Substitutions in a minibinder against a CopG domain protein

The target is a ribbon-helix-helix protein CopG domain-containing protein from the TACK group.

Target sequence: MGKRGVFLRNIDEEVYREVKARAALLGITVSEAVNMALREWLRKPVVGVKGKRDYLKDLAERLASKYYEEGRKGFLVVVSEREYYLCSSIEECVVLLRRLYREKKIKRSIIREVKPKSVRFIEVGGGGIEVI

Starting binder sequence: NNLVRQFRILLRFLLEQFEENGLGYITFTLDFGPDGITIDFEVSEDEDEEEPTLEVHFENIEDPELRRELRRAQREILREFRERRRRNQ

Structure prediction before any mutation:
């Protein structure tokens, strides 16, 4: 896992002092303690944000179902609540997205295969973090 | 097999965007379950970050051999990417 230096302003001095003290008790560095806290923060659901719903993901799911009912196939590309496209292949999606990313600053994009959502067993996936 | 090829295309595209746009933190989620393929790219615009980070998540991939193949492809592409950047400096 890669490492980076960062500069943060307005860190609560009392909180930072307590982090230093706890890190010493645990025999770890302050950096290790901060990384542990950040990982824990990321693991928790963001209820407030999640409570506003993931509108982009919801839109992608609704459009995919609509296109499926219309007998259409392919891959839906959603880049905003008002901008979406239907492609015939992943390769076409990449060509489209390369152009869009070059022309504008896109923060998020979703590629969704045109299929209805099925009933399934929920499975937790694996992931990795790497510094480029 | 076809999935691994598509993953390579997508990951290379994402890394290309990193080079062109200087993205800070990138999340790449592949969901290949029975509902079909969903790929979700999300990027951070934090200009204060100097060392960009890429997270790759595989969701609903039940075949352990396929998961291993995807991870191998990931390692190969990232190795190629890092070597290319080093040679271009």
């Amino acid at each position: 896992m890669g490492k980076r230096g960062v500069f943060l302003r307005n860190i609560d001095e009392e909180v930072y002092r307590e982090v230093k003290a706890r890190a010493a008790l645990l025999g770890i560095t302050v950096s290790e303690a901060v990384n542990m806290a950040l990982r824990e923060w990321l693991r928790k659901p963001v209820v407030g944000v999640k409570g506003k719903r993931d509108y982009l993901k919801d839109l992608a799911e609704r459009l995919a179902s609509k296109y499926y009912e219309e007998g259409r196939k392919g891959f839906l590309v959603v880049v905003s609540e008002r901008e979406y496209y239907l492609c015939s292949s992943i390769e076409e999606c990449v060509v489209l997205l390369r152009r869009l990313y070059r022309e504008k600053k896109i923060k998020r994009s979703i590629i969704r295969e045109v299929k209805p959502k099925s009933v399934r067993f929920i499975e937790v996936g694996g992931g990795g973090i790497e510094v480029i | 097999n076809n999935l691994v090829r598509q993953f390579r295309i997508l990951l290379r595209f994402l890394l290309e965007q990193f080079e062109e746009n200087g993205l800070g933190y990138i999340t790449f989620t592949l969901d290949f379950g029975p509902d079909g393929i969903t790929i979700d790219f999300e990027v951070s615009e934090d200009e204060d970050e100097e060392e960009p980070t890429l997270e790759v998540h595989f969701e609903n991939i039940e075949d352990p051999e396929l998961r291993r193949e995807l991870r191998r492809a990931q390692r190969e592409i990232l190795r190629e990417f890092r070597e290319r950047r080093r040679r271009n400096q």

All structures and effects described here come from computation, and none has been measured in the laboratory.

The starting binder serves as the working design, and the first substitution changes its isoleucine 37 to lysine. Predicted binding is essentially unchanged. Ile37 lies in a loop, where it rests against the target's Glu113 and hydrogen bonds to it through the backbone. Lysine keeps these interactions and adds a salt bridge to Glu113 as the binder shifts position. The new charge pair brings no clear benefit, perhaps because water competes for both partners, and Ile37 stays.

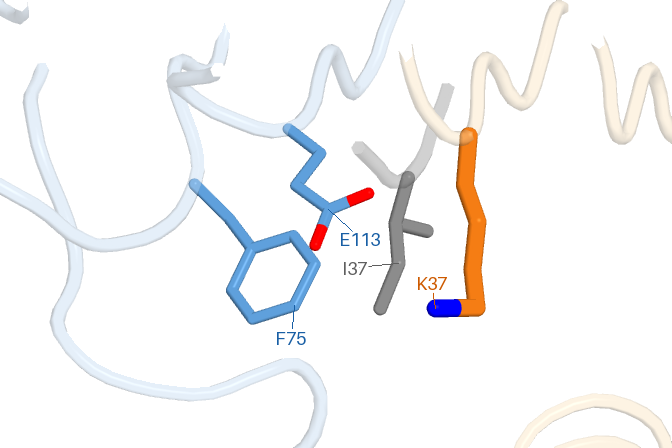
Isoleucine 37 to lysine, with the old side chain in gray, the new one in orange, and the target's Phe75 and Glu113 in blue. Throughout, dashed lines are the polar contacts of just the one model drawn; some don't hold up in repeat predictions, and the text doesn't count them.

The next design combines isoleucine 9 to leucine, valine 56 to leucine and leucine 78 to phenylalanine. Predicted binding is weaker. Position 9, in the binder's first helix, lies against the target's Glu91 and Val94 with either side chain. Positions 56, in the third strand, and 78, in the second helix, have no lasting contact with the target before or after. The contacts do not explain the loss, and all three substitutions are dropped.

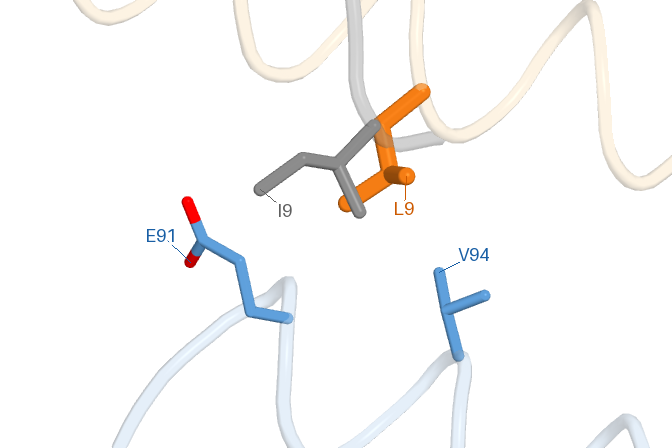
Isoleucine 9 to leucine, beside the target's Glu91 and Val94.

Phenylalanine 13 to glutamine is tried together with glutamate 45 to tyrosine and asparagine 60 to lysine. This design ranks far worse and cannot be placed reliably on the target. In the working design, Phe13 extends from the first helix to the target's Val94, Leu97, Arg98 and Tyr101. Of the two loop residues, Glu45 forms a salt bridge with the target's Lys107, while Asn60 makes no steady contact. Putting a polar amide in place of a ring on a largely hydrophobic patch is a plausible cause, but losing the charge pair may also matter.

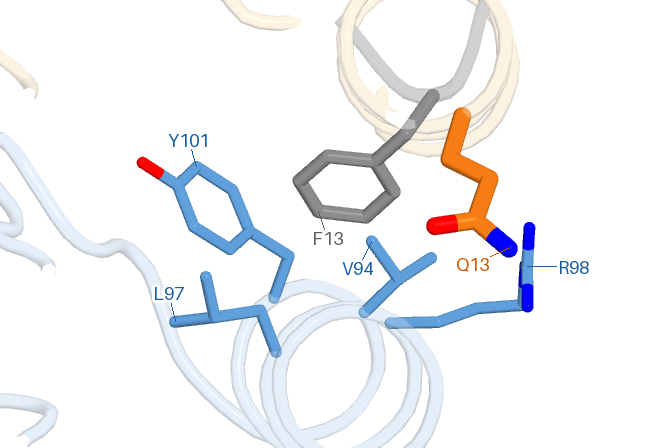
Phenylalanine 13 to glutamine, overlaid on the earlier pose with the target's Val94, Leu97, Arg98 and Tyr101.

Changing valine 56 to serine leaves predicted binding about the same. Neither side chain engages the target from the third strand. Elsewhere, the binder's Glu20 gains a salt bridge to the target's Arg102 and the binder's Phe41 meets the target's Tyr101, while Ile39 loses its packing against the target's Ile111. These differences bring no net advantage, so Val56 is retained.

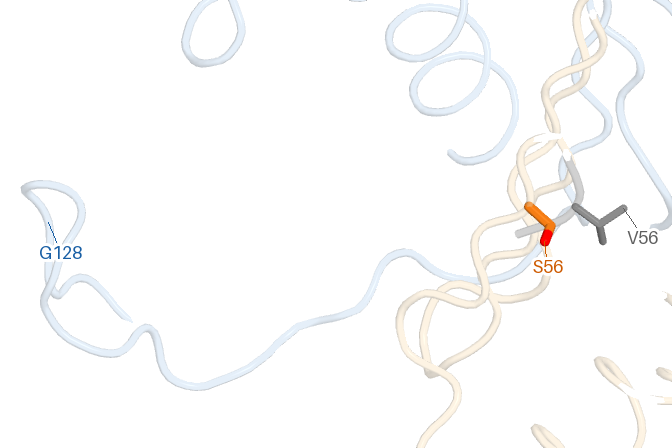
Valine 56 to serine, shown with the target's Gly128.

With leucine 78 to tyrosine, the predicted effect is neutral. The binder moves somewhat, but this position in the second helix stays outside the interface. The larger, more polar ring finds no stable partner on the target and is not carried forward.

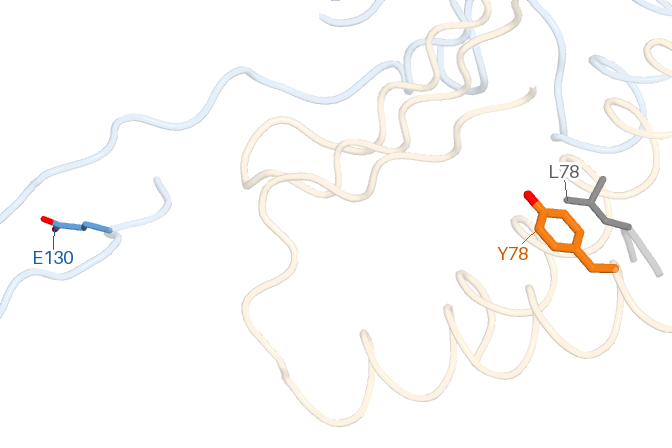
Leucine 78 to tyrosine, shown with the target's Glu130.

Farther along the same helix, arginine 85 to lysine ranks level with the working design. The exchange preserves the positive charge, and although the pose shifts, neither residue holds a contact with the target. Arg85 remains.

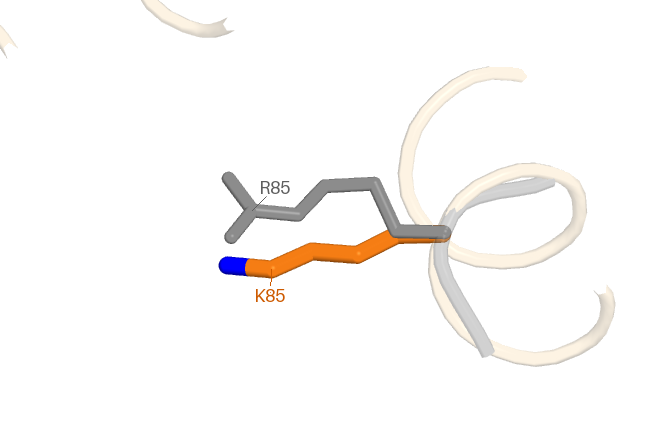
Arginine 85 to lysine, with the old binder overlaid on the new pose and no target residue near enough to draw.

Replacing a loop residue, glutamate 62 to tryptophan, has little predicted effect. The chemical change is large, but neither the acid nor the indole ring settles against the target. The binder shifts and its Asp35 loses a hydrogen bond to the target's Ser118, at no evident cost. The working design is still the starting sequence.

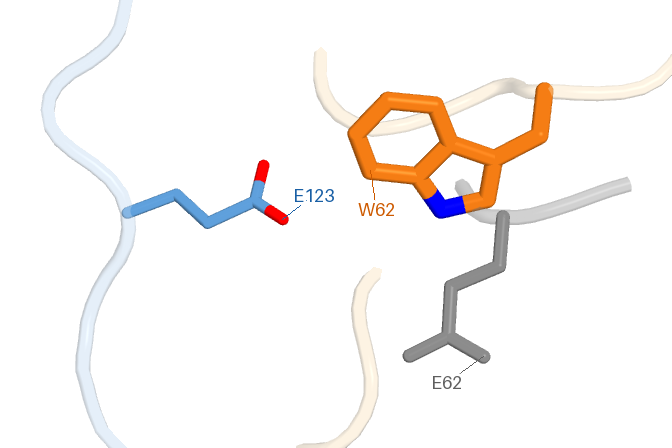
Glutamate 62 to tryptophan, shown with the target's Glu123.

Another design joins phenylalanine 18 to tyrosine, threonine 38 to isoleucine and valine 56 to leucine. Predicted binding is about unchanged. Only position 38, in the second strand, touches the target, and isoleucine lies against the target's Arg112 as threonine does. The pose shifts and the binder's Phe41 reaches the target's Tyr101, but the set is not kept. Since Leu56 is tolerated here and an aromatic ring is tolerated at position 78, Leu9 becomes the likeliest cause of the second design's loss, although it is not tested alone.

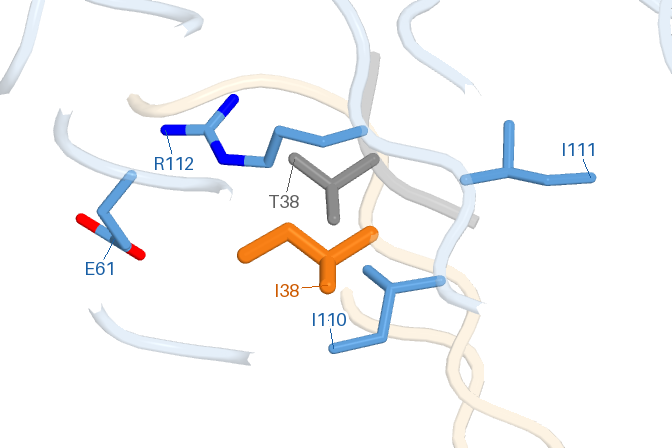
Threonine 38 to isoleucine, among the target's Glu61, Ile110, Ile111 and Arg112.

Also in the second strand, valine 43 to leucine gives stronger predicted binding. Val43 rests against the target's Lys107 and shares a backbone hydrogen bond with it. Leucine keeps that bond and, with a shift in pose, reaches the ring of the target's Tyr101. Its extra carbon probably lets it cover hydrophobic surface beyond the reach of valine while the strands stay paired. Leu43 enters the working design.

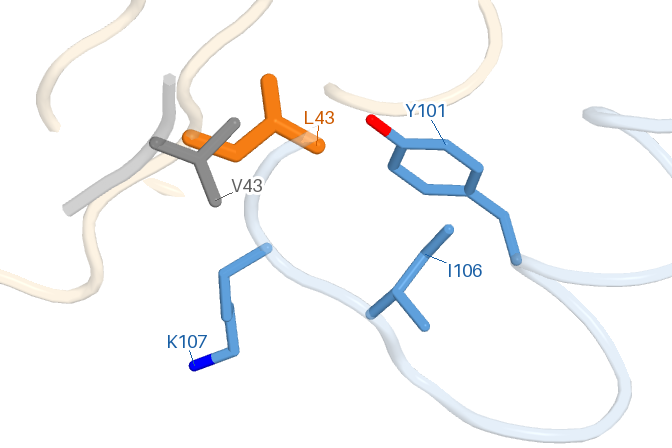
Valine 43 to leucine, beside the target's Tyr101, Ile106 and Lys107.

On this background come leucine 14 to alanine, tyrosine 25 to glycine and phenylalanine 58 to leucine. The combination outperforms the working design in silico. The positions lie in the first helix, a loop and the third strand, respectively, and none contacts the target steadily in either form. A salt bridge appears between the binder's Glu20 and the target's Arg102, but the same pair accompanies Ser56 without benefit. The smaller side chains may change how the binder's own fold settles. No single substitution can take the credit, and all three are carried forward.

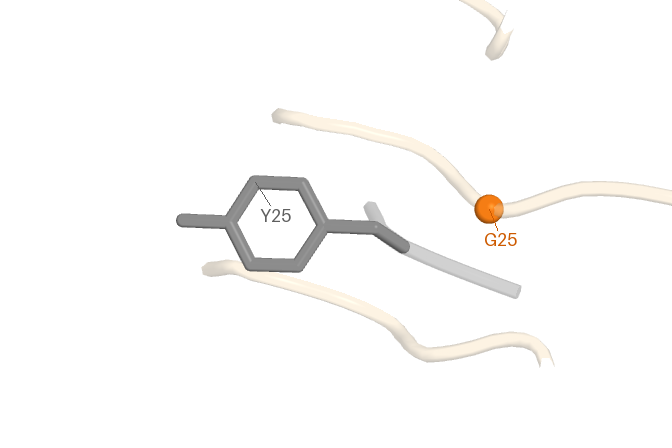
Tyrosine 25 to glycine, with no target residue close enough to show.

Leucine 30 to alanine follows, in the first strand, and predicted binding is improved. Neither residue is part of the interface, and the salt bridge from the binder's Glu20 to the target's Arg102 disappears, which again suggests that this pair is dispensable. The contacts do not account for the gain, though an adjustment within the binder is possible. Ala30 joins the working design.

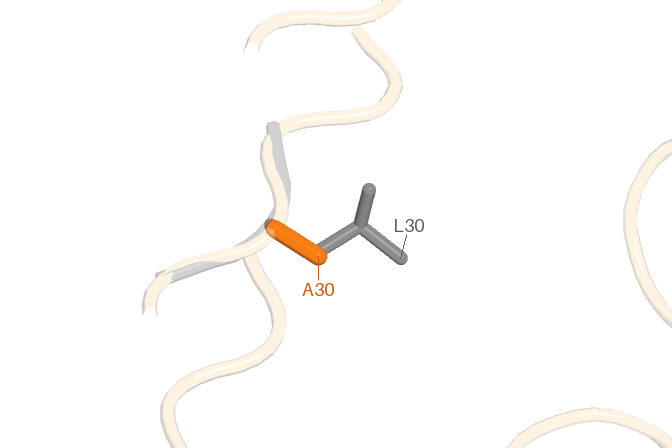
Leucine 30 to alanine, with no target residue within drawing range.

A design with proline 34 to glutamine ranks about the same. In the working design, this loop proline leans on the target's Ser118, whereas glutamine only grazes the target's Lys115. Elsewhere, the binder's Ile9 and Phe41 gain packing against the target's Ile90 and Ile111, respectively, and its Glu45 forms a salt bridge with the target's Lys107. The rigid proline ring appears not to be essential, but Pro34 stays.

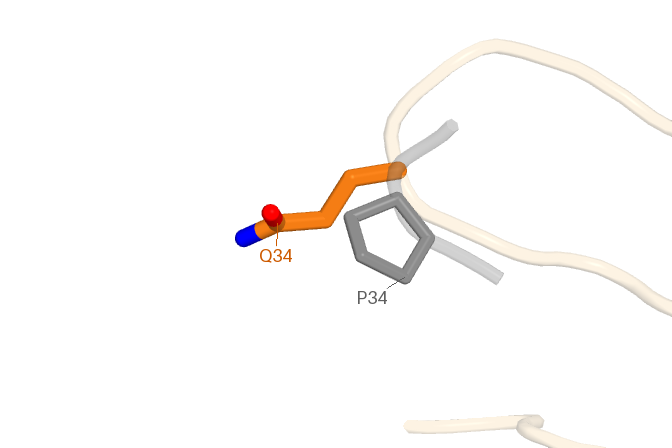
Proline 34 to glutamine, with the old binder superimposed on the new pose and no target residue near enough to show.

With isoleucine 37 to glutamate, the predicted effect is strongly negative. The backbone of Ile37 hydrogen bonds to the target's Glu113, but Glu37 holds no contact with the target, and the binder takes up a different pose. Repulsion between the two carboxylates is a reasonable inference. Lysine is tolerated here in the starting sequence, so the trouble seems to lie in the negative charge more than in the loss of a hydrophobic group. Ile37 is retained.

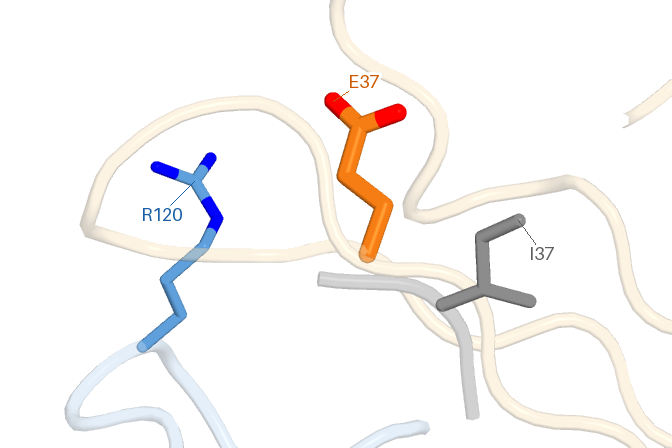
Isoleucine 37 to glutamate, with the old binder overlaid on the new pose and the target's Arg120 drawn.

In the same loop, aspartate 35 to tyrosine reduces predicted binding. Asp35 lies against the target's Lys117 and forms a salt bridge with it. It also hydrogen bonds to the backbone of the target's Ser118 and, through its own backbone, to the target's Arg112. Tyrosine gives these up and merely brushes the target's Glu113 and Lys115. A short acid seems to suit this basic, polar site better than a bulky neutral ring, and Asp35 is kept.

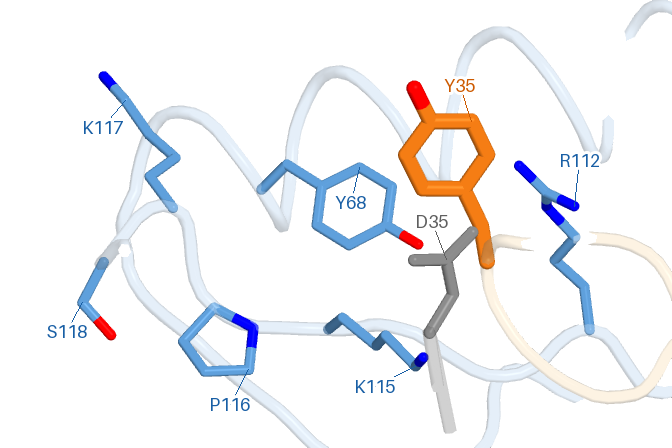
Aspartate 35 to tyrosine, with target residues including Arg112, Lys115, Lys117 and Ser118.

The next design changes proline 34 to serine, aspartate 35 to glycine and glycine 36 to asparagine. Predicted binding is much weaker. The binder sits differently, and positions 34 and 35 lose their hold on the target. Gly36 lightly touches the target's Arg112, Glu113 and Lys115, whereas Asn36 only skims its Ser118. Removing the aspartate probably contributes, given the result with tyrosine, but moving a glycine and removing a proline could also reshape the turn. These effects cannot be separated, and the original loop stays.

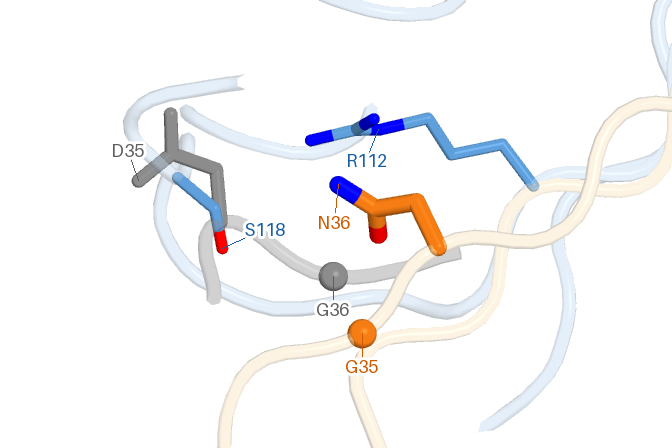
Aspartate 35 to glycine and glycine 36 to asparagine, with the old binder overlaid on the new pose beside the target's Arg112 and Ser118.

Back in the first helix, glutamine 17 to methionine leaves predicted binding much as it is. Both side chains lie against the target's Tyr101. With methionine, the binder's Phe13 loses contact with that ring, while its Ile9 meets the target's Ile90 and its Glu16 and Glu20 form salt bridges to the target's Arg102. Gains and losses may offset each other, and Gln17 remains.

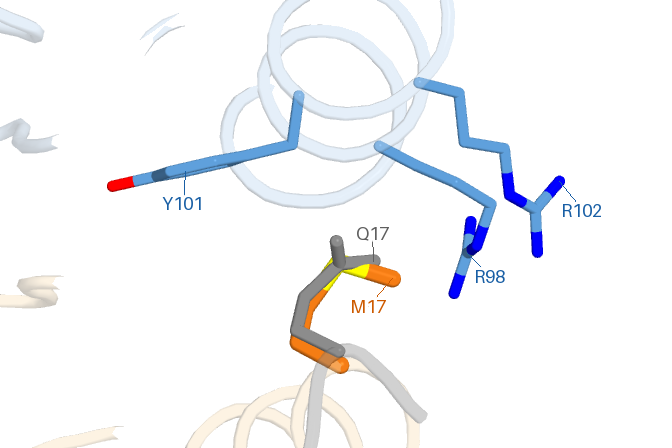
Glutamine 17 to methionine, beside the target's Arg98, Tyr101 and Arg102.

Glutamate 42 to lysine reverses a charge in the second strand, and the design ranks about the same. Glu42 rests against the target's Arg108 without forming a salt bridge. Lysine preserves this packing despite bringing like charges together, while the backbone of the binder's Phe41 loses a hydrogen bond to the target's Tyr101. Charge appears to matter much less here than at position 37. The substitution is not adopted.

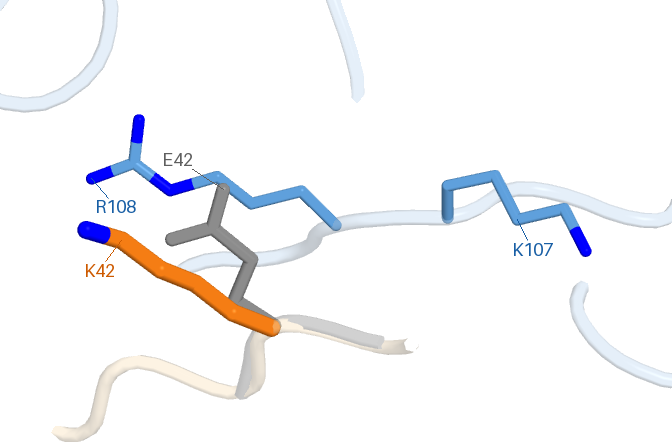
Glutamate 42 to lysine, beside the target's Lys107 and Arg108.

For threonine 38 to glutamine, the predicted effect is neutral. The longer side chain keeps the contact with the target's Arg112 and extends to its Ile110, while the binder's Ile9 and Phe41 pick up the target's Ile90 and Ile111, respectively. Additional contacts thus need not make a better design. Position 38 seems to accept polar and nonpolar residues alike, and Thr38 is kept.

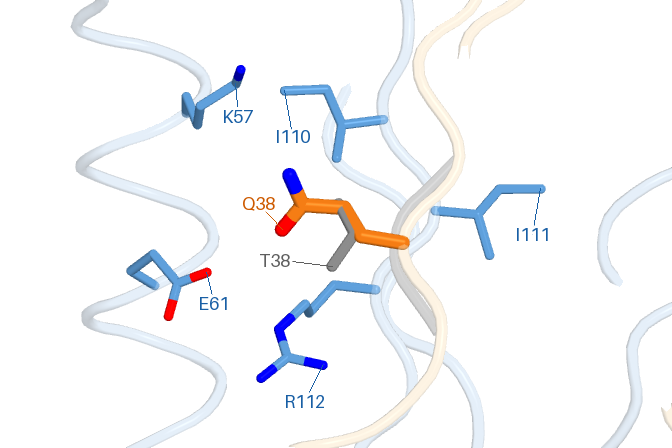
Threonine 38 to glutamine, among the target's Lys57, Glu61, Ile110, Ile111 and Arg112.

At the neighboring position, isoleucine 39 to leucine underperforms in silico. Both residues pack against the target's Ile111 and pair with its backbone. With leucine, however, the pose shifts and the binder's Phe41 loses contact with the target's Leu97. Isoleucine branches next to the backbone, a shape that favors strands, and it may hold this segment in a better position for its neighbors to pack. Ile39 stays.

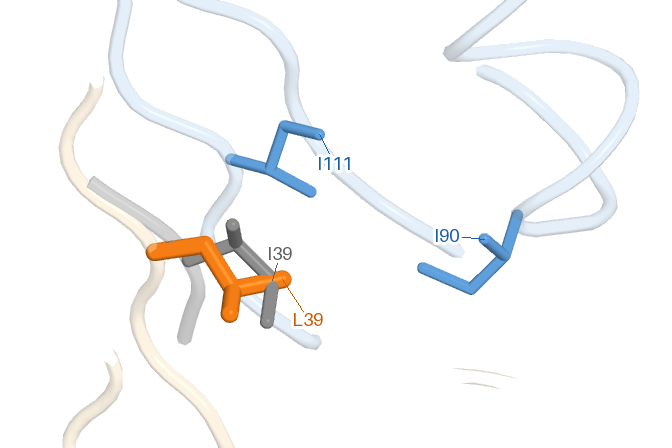
Isoleucine 39 to leucine, beside the target's Ile90 and Ile111.

The best design overall carries leucine 14 to alanine, tyrosine 25 to glycine, leucine 30 to alanine, valine 43 to leucine and phenylalanine 58 to leucine. It ranks far better than the starting binder, and its interface is predicted with confidence.

Final binder sequence: NNLVRQFRILLRFALEQFEENGLGGITFTADFGPDGITIDFELSEDEDEEEPTLEVHLENIEDPELRRELRRAQREILREFRERRRRNQ

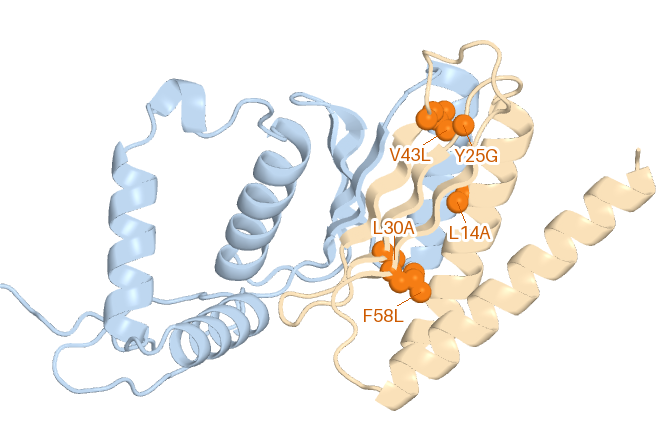
The whole final complex, with the target in pale blue, the binder in pale orange and the side chains that differ from the start as orange spheres.

Against this target, the predictions favor a binder that pairs its backbone with a target strand and lays a helix alongside. The binder's Ile37, Ile39, Phe41 and Leu43 make backbone hydrogen bonds with the target's Glu113, Ile111, Ser109 and Lys107, respectively. Side chain shape matters along this stretch: isoleucine is preferred to leucine at position 39, while leucine, which reaches the target's Tyr101, is preferred to valine at position 43. From the helix, Phe13 covers the target's Val94, Leu97, Arg98 and Tyr101, and probably needs to remain large and hydrophobic.

Around these contacts, the predictions favor a short acid at binder position 35, facing the target's Lys117 and Ser118. The binder's Arg5, Glu16 and Asp40 also form modelled salt bridges with the target's Glu91, Arg98 and Arg108, although no substitution tests them. Away from the interface, smaller residues are favored at position 30 and, as a group, at positions 14, 25 and 58. Positions 17, 38 and 42 tolerate the alternatives tried. The changes to avoid, according to the predictions, are a negative charge at position 37, a bulky ring at position 35, wholesale replacement of the turn from 34 to 36 and, less certainly, a polar residue at position 13 or leucine at position 9.